The target is an acyl-CoA transferase from Gammaproteobacteria.

Target sequence: MHPQRVVVVPRSRFRVLSTYLMLVSASIFAEQAPIPAEAPIPIVPSETRFEPSANGYVARIELNSPEEIRRALLRAEEFHSRFPSQSAEAPLAMVLHGPEVAIFLKENYAEHKDIVDLAARLSAFELIDIKVCRTRMGVLGRAPTELVPFVGTVPFGPLEIDRLLKQEKFVYF

Starting minibinder: MSEEKKEEYRETLETQRKFIKEAIKKIENYIEILKELAALGGDGKEEYKKLEKKYKKFLKSVKKVLEVYNEMLEELQ

All structures and binding changes here are computed predictions, not measurements.

Round 1 makes two edits in the binder's first helix, K26->M and I33->M. The predicted interaction suffers badly. In the parent, meaning the best design so far, K26 rests against the target's F125 and E126, and I33 against its A124 and F150. The variant cannot be placed reliably on the target, and either methionine could be responsible.

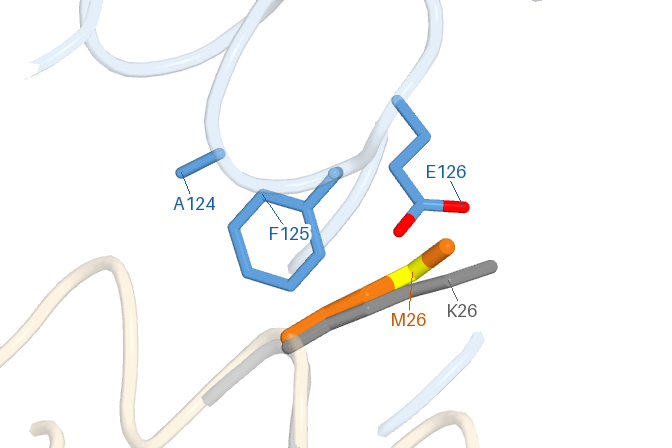
K26->M laid onto the parent's pose, with the old side chain in gray, the new one in orange, and target residues A124, F125 and E126 in blue. Dashes in these pictures mark polar contacts in a single prediction; only those that persist from model to model count as bonds in the text.

Round 2 tries K26->R alone. Relative to the parent, it makes the modelled interaction much weaker. Arginine keeps the positive charge, yet no convincing bound arrangement emerges, which suggests that charge alone is not enough beside the target's F125 and E126. The starting design remains the parent.

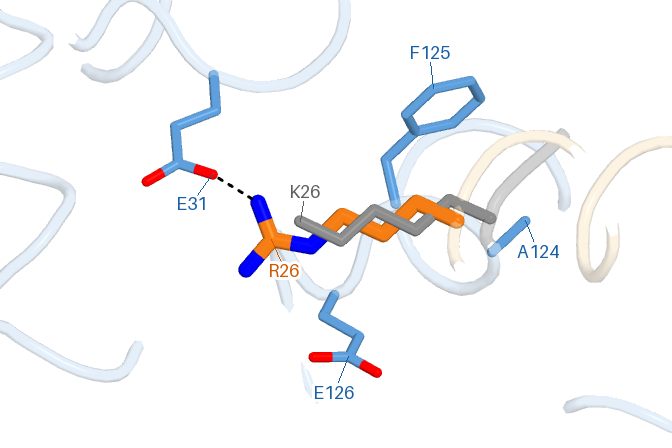
K26->R with target residues E31, A124, F125 and E126.

Round 3 pairs I20->A in the first helix with D43->A in the loop. The result is a predicted gain in affinity, and both edits are kept. Neither original residue has a steady partner. Afterward, A20 grazes the target's Y20, A43 still has no partner, and the binder's K26 gains a salt bridge to the target's E126. Smaller side chains may let the binder settle differently, though the two edits cannot be judged separately.

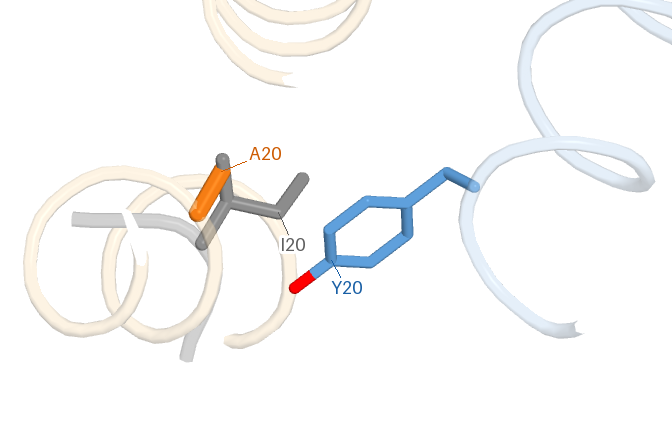
I20->A beside the target's Y20.

Round 4 adds K25->R to the first helix, which should make binding tighter. The lysine has no lasting contact with the target, whereas the arginine forms a salt bridge with its E126. Arginine's longer reach and broad charged tip probably make that pairing easier. The edit carries forward.

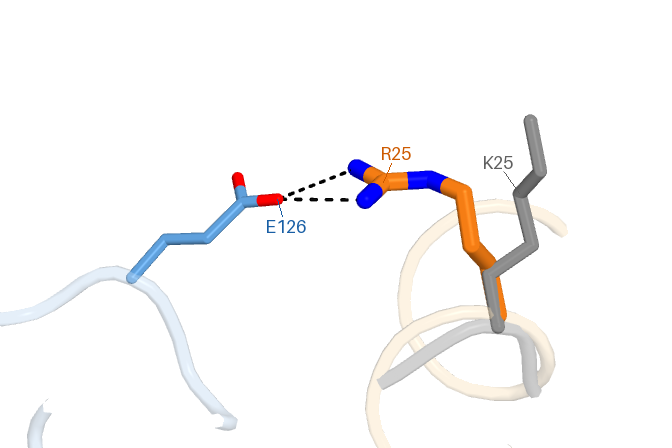
K25->R beside the target's E126.

Round 5 combines G41->K in the loop with F58->S in the second helix. In a word, the prediction is neutral, so the parent stays. K41 skims the target's Y109, as the glycine does, and also A110. F58 lies against the target's L23, V24 and S27, while serine only brushes S27. The binder's Y48 also loses a hydrogen bond to the target's K113, and other packing disappears. The contacts do not explain why these losses are tolerated.

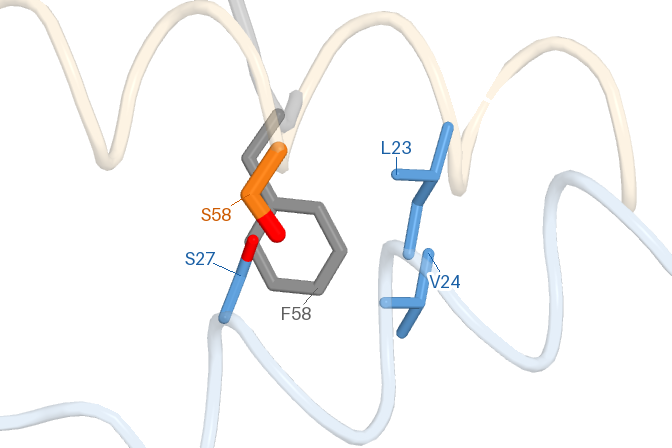
F58->S with target residues L23, V24 and S27.

Round 6 brings L51->D and Y69->Q to the second helix, and predicted binding deteriorates. Position 51 gives up a faint contact with the target's E31, and position 69 stops leaning on its L17. The binder shifts, also losing packing against the target's V7, L23 and V24. Trading hydrophobic surface for polar groups plausibly loosens the fit, and both edits are dropped.

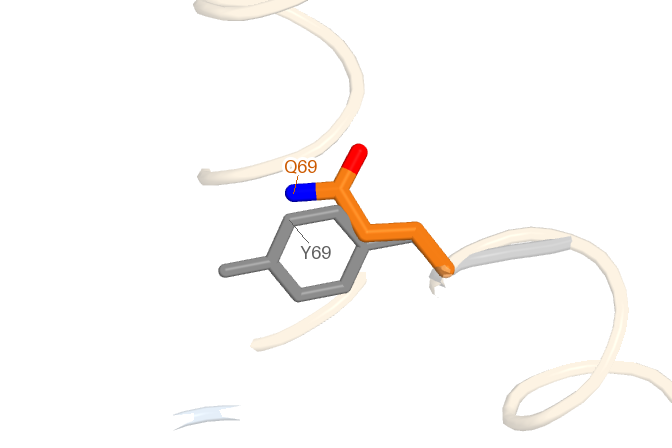
Y69->Q with the parent laid onto the new pose, and no target residue near enough to draw.

Round 7 applies K26->R to the current parent. The modelled interaction suffers. Like lysine, arginine lies against the target's F125 and E126, and it adds a hydrogen bond to the F125 backbone and a salt bridge to E126. However, the binder's I27 loses its hold on F125, and its E22 comes close to the similarly negative E126. Those costs may outweigh the new bonds, and K26 stays.

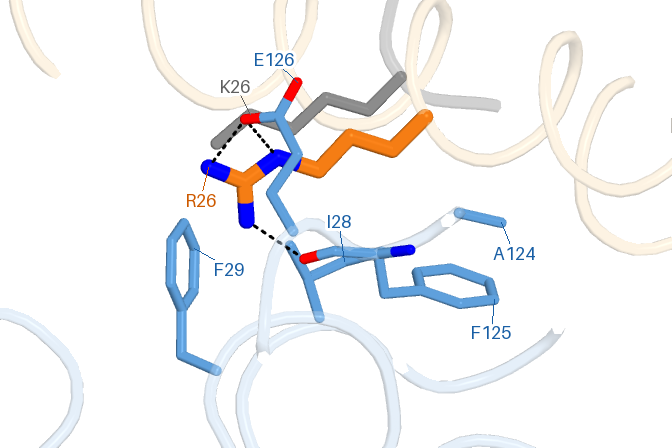
K26->R with target residues I28, F29, A124, F125 and E126.

Round 8 makes Y9->M in the first helix and Y48->N in the second. Together they make the predicted interaction stronger, and both join the parent. Y9 sits against the target's V7, which methionine hardly reaches. Y48 hydrogen-bonds to the target's Y109, K113 and D117, while asparagine keeps only the bond to Y109. The binder's E47 also ends up near the negative D117. These contacts offer no clear reason for the gain.

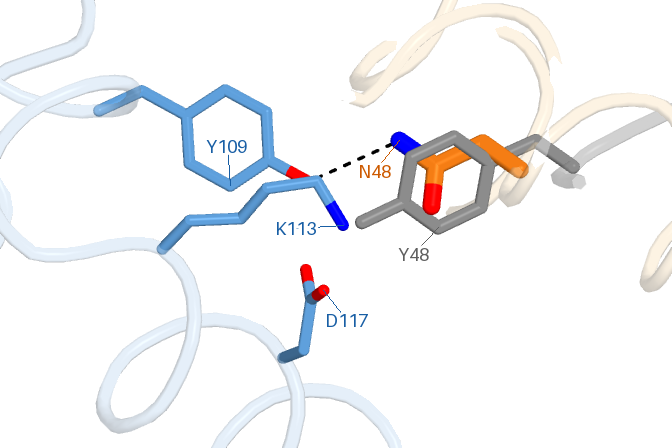
Y48->N with target residues Y109, K113 and D117.

Round 9 tests R25->F and L37->V, both in the first helix: a large computed loss in affinity. In the parent, R25 pairs with the target's E126 and L37 leans on its Y109, but the variant has no trustworthy placement. Phenylalanine cannot form a salt bridge, and valine is shorter than leucine and less suited to a helix, so either edit could hurt.

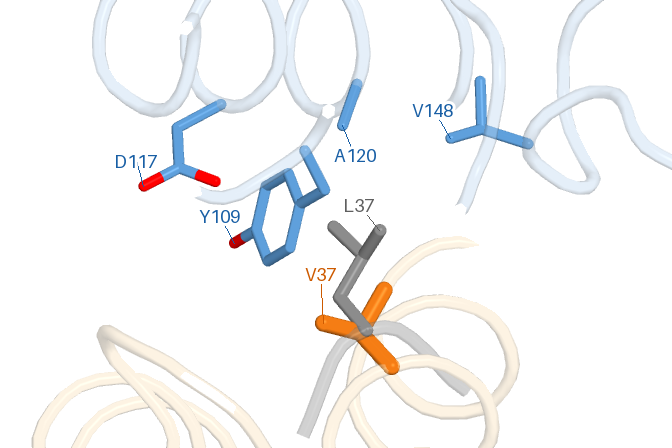
L37->V laid onto the parent's pose, with target residues Y109, D117, A120 and V148.

Round 10 adds I33->Y to the first helix and F58->T to the second, which should make binding far weaker. The parent's I33 fits against the target's A124 and F150, and its F58 against the target's L23, V24 and S27. Where the variant would sit is uncertain. Since round 5 tolerates losing F58, crowding by the larger tyrosine is a reasonable suspect, although neither edit is tested alone.

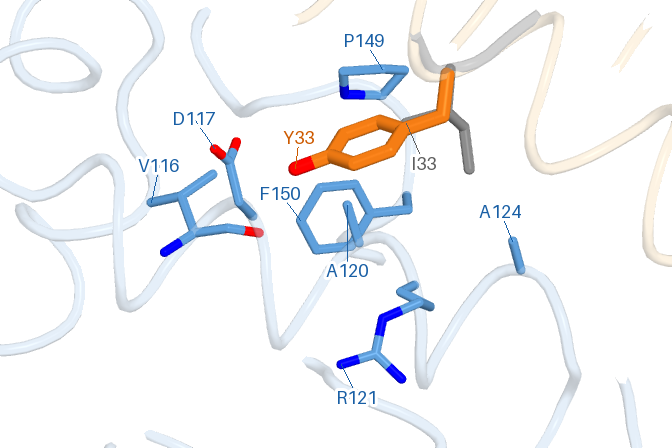
I33->Y laid onto the parent's pose, among target residues including A120, R121, A124 and F150.

Round 11 combines A23->L in the first helix with G42->P in the loop. The one-word prediction is better, and this becomes the parent. Alanine just reaches the target's I28, while leucine settles against its F125, a natural partner for a hydrophobic side chain. Position 42 makes no steady contact either way, but proline may stiffen the loop, where the binder's A43 now meets the target's A110. The binder's F58 leaves the target's S27. Either edit, or both, could supply the gain.

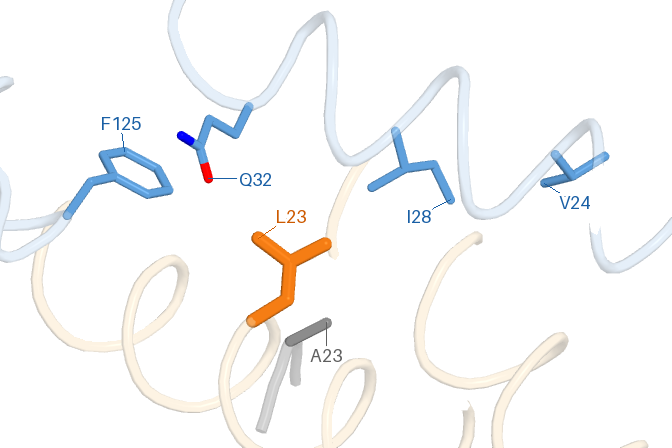
A23->L with target residues V24, I28, Q32 and F125.

Round 12 introduces Y30->L in the first helix and A43->W in the loop, and predicted binding deteriorates sharply. Y30 spans the target's A120, R121, A124 and F125, and leucine keeps all but A120. Tryptophan meets the target's A110 just as alanine does. Elsewhere, the binder's K26 slips off the target's E126, while its N48 gains a hydrogen bond to the target's K113. Losing the broad ring or crowding the loop may matter, but these modest changes hardly account for so large a drop.

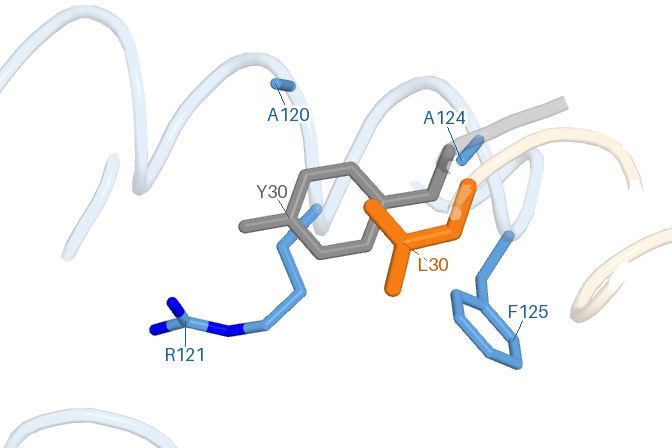
Y30->L with target residues A120, R121, A124 and F125.

Round 13 tries N48->F in the second helix. The modelled interaction is essentially unaffected. The hydrogen bond to the target's Y109 disappears, and phenylalanine finds no steady partner. New packing may compensate, as the binder's L37 reaches the target's V148 and its A43 reaches the target's Y109 and K113. The parent keeps N48.

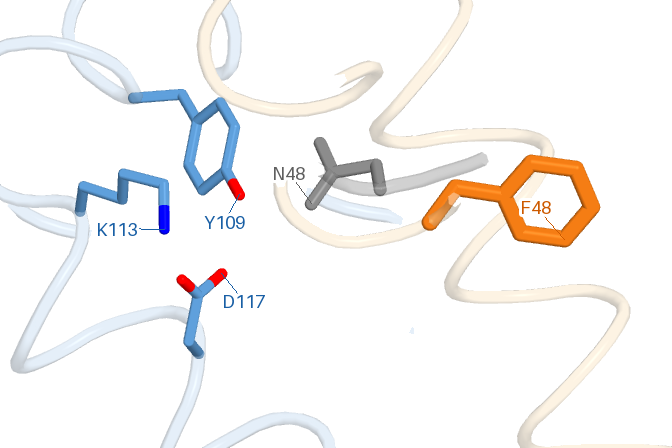
N48->F with target residues Y109, K113 and D117.

Round 14 pairs I27->N in the first helix with N48->D. Relative to the parent, they make the predicted interaction weaker. N27 still touches the target's F125, but a polar amide is probably a poorer match for that ring. D48 keeps the hydrogen bond to the target's Y109 and adds a salt bridge to K113, yet it also sits near the negative D117, which may cancel the benefit. The binder's A43 loses contact with the target's A110 as well.

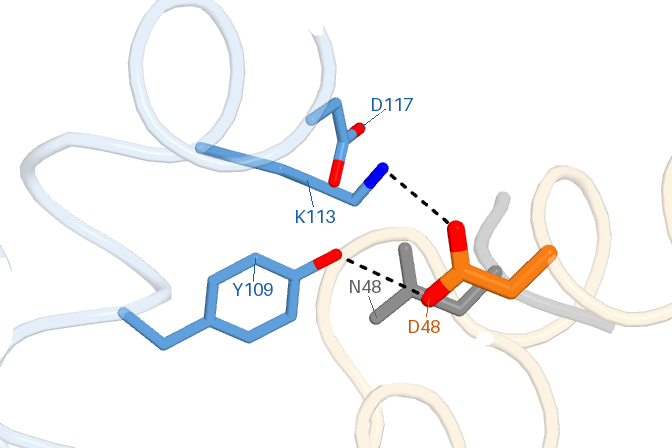
N48->D with target residues Y109, K113 and D117.

Round 15 tests K54->L and F58->E in the second helix: no real change in computed affinity, and neither is kept. Position 54 has no steady contact before or after. F58, which now rests on the target's I28, gives way to a glutamate that only skims its V24 and S27. As in round 5, this ring appears dispensable.

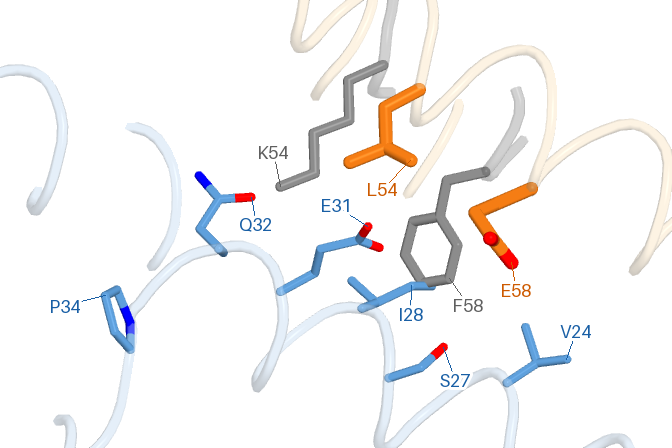
F58->E and K54->L, with target residues including V24, S27, I28 and E31.

Round 16 adds M1->T at the binder's tip and Y69->F in the second helix, which should leave binding about the same. Neither residue at position 1 engages the target. Y69 lies on the target's L21, and phenylalanine extends that contact to F14 and L17. The binder's Q16 and A20 gain packing too, but its F58 leaves the target's I28 and its E22 approaches the target's E126. Gains and losses may balance, and the parent stays.

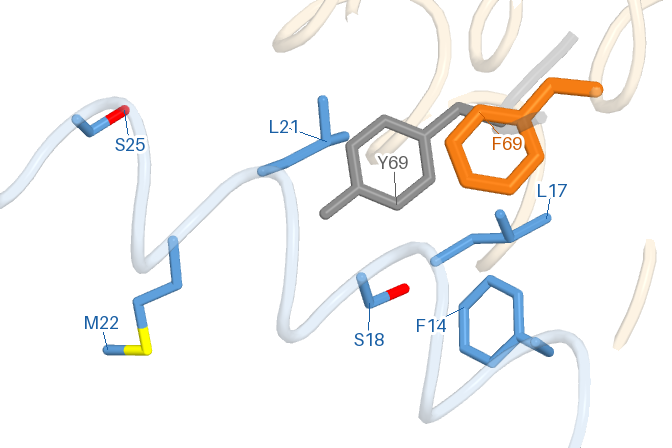
Y69->F with target residues including F14, L17 and L21.

The best design is the one from round 11, carrying Y9->M, I20->A, A23->L, K25->R, G42->P, D43->A and Y48->N. It is predicted to bind far better than the start, with a confidently modelled interface.

Final sequence: MSEEKKEEMRETLETQRKFAKELIRKIENYIEILKELAALGPAGKEENKKLEKKYKKFLKSVKKVLEVYNEMLEELQ

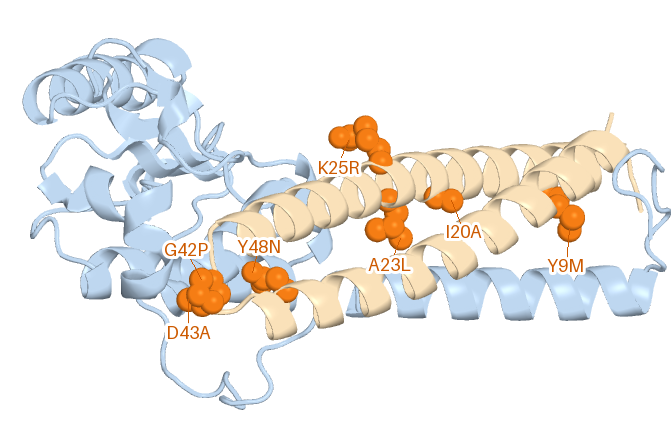
The final complex, with the target in pale blue, the binder in pale orange, and side chains that differ from the start as orange spheres.

The predictions favor a binder whose first helix surrounds the target's F125 with the hydrophobic surfaces of L23, I27 and Y30. Beside the target's E126, they favor arginine at binder position 25 and lysine at 26, the two preferences established by single edits. Farther along, the binder's aliphatic I33, L37 and L40 cover the target's A124, F150, Y109 and K106. The best loop has P42 and a small A43, though each arrives with another edit.

The second helix looks more forgiving. Binder position 48 accepts asparagine or phenylalanine, position 58 can do without its ring, and position 69 takes either tyrosine or phenylalanine, joining V68 and M72 over the target's hydrophobic F14, L17 and L21.

The clearest thing to avoid is arginine at binder position 26. Paired edits also warn, less directly, against longer or bulkier residues at 33 and 43, smaller ones at 30 and 37, polar amides at 27 and 69, and an acid next to the target's D117. An extra salt bridge does not guarantee tighter predicted binding, especially when it comes with lost packing or a like charge nearby.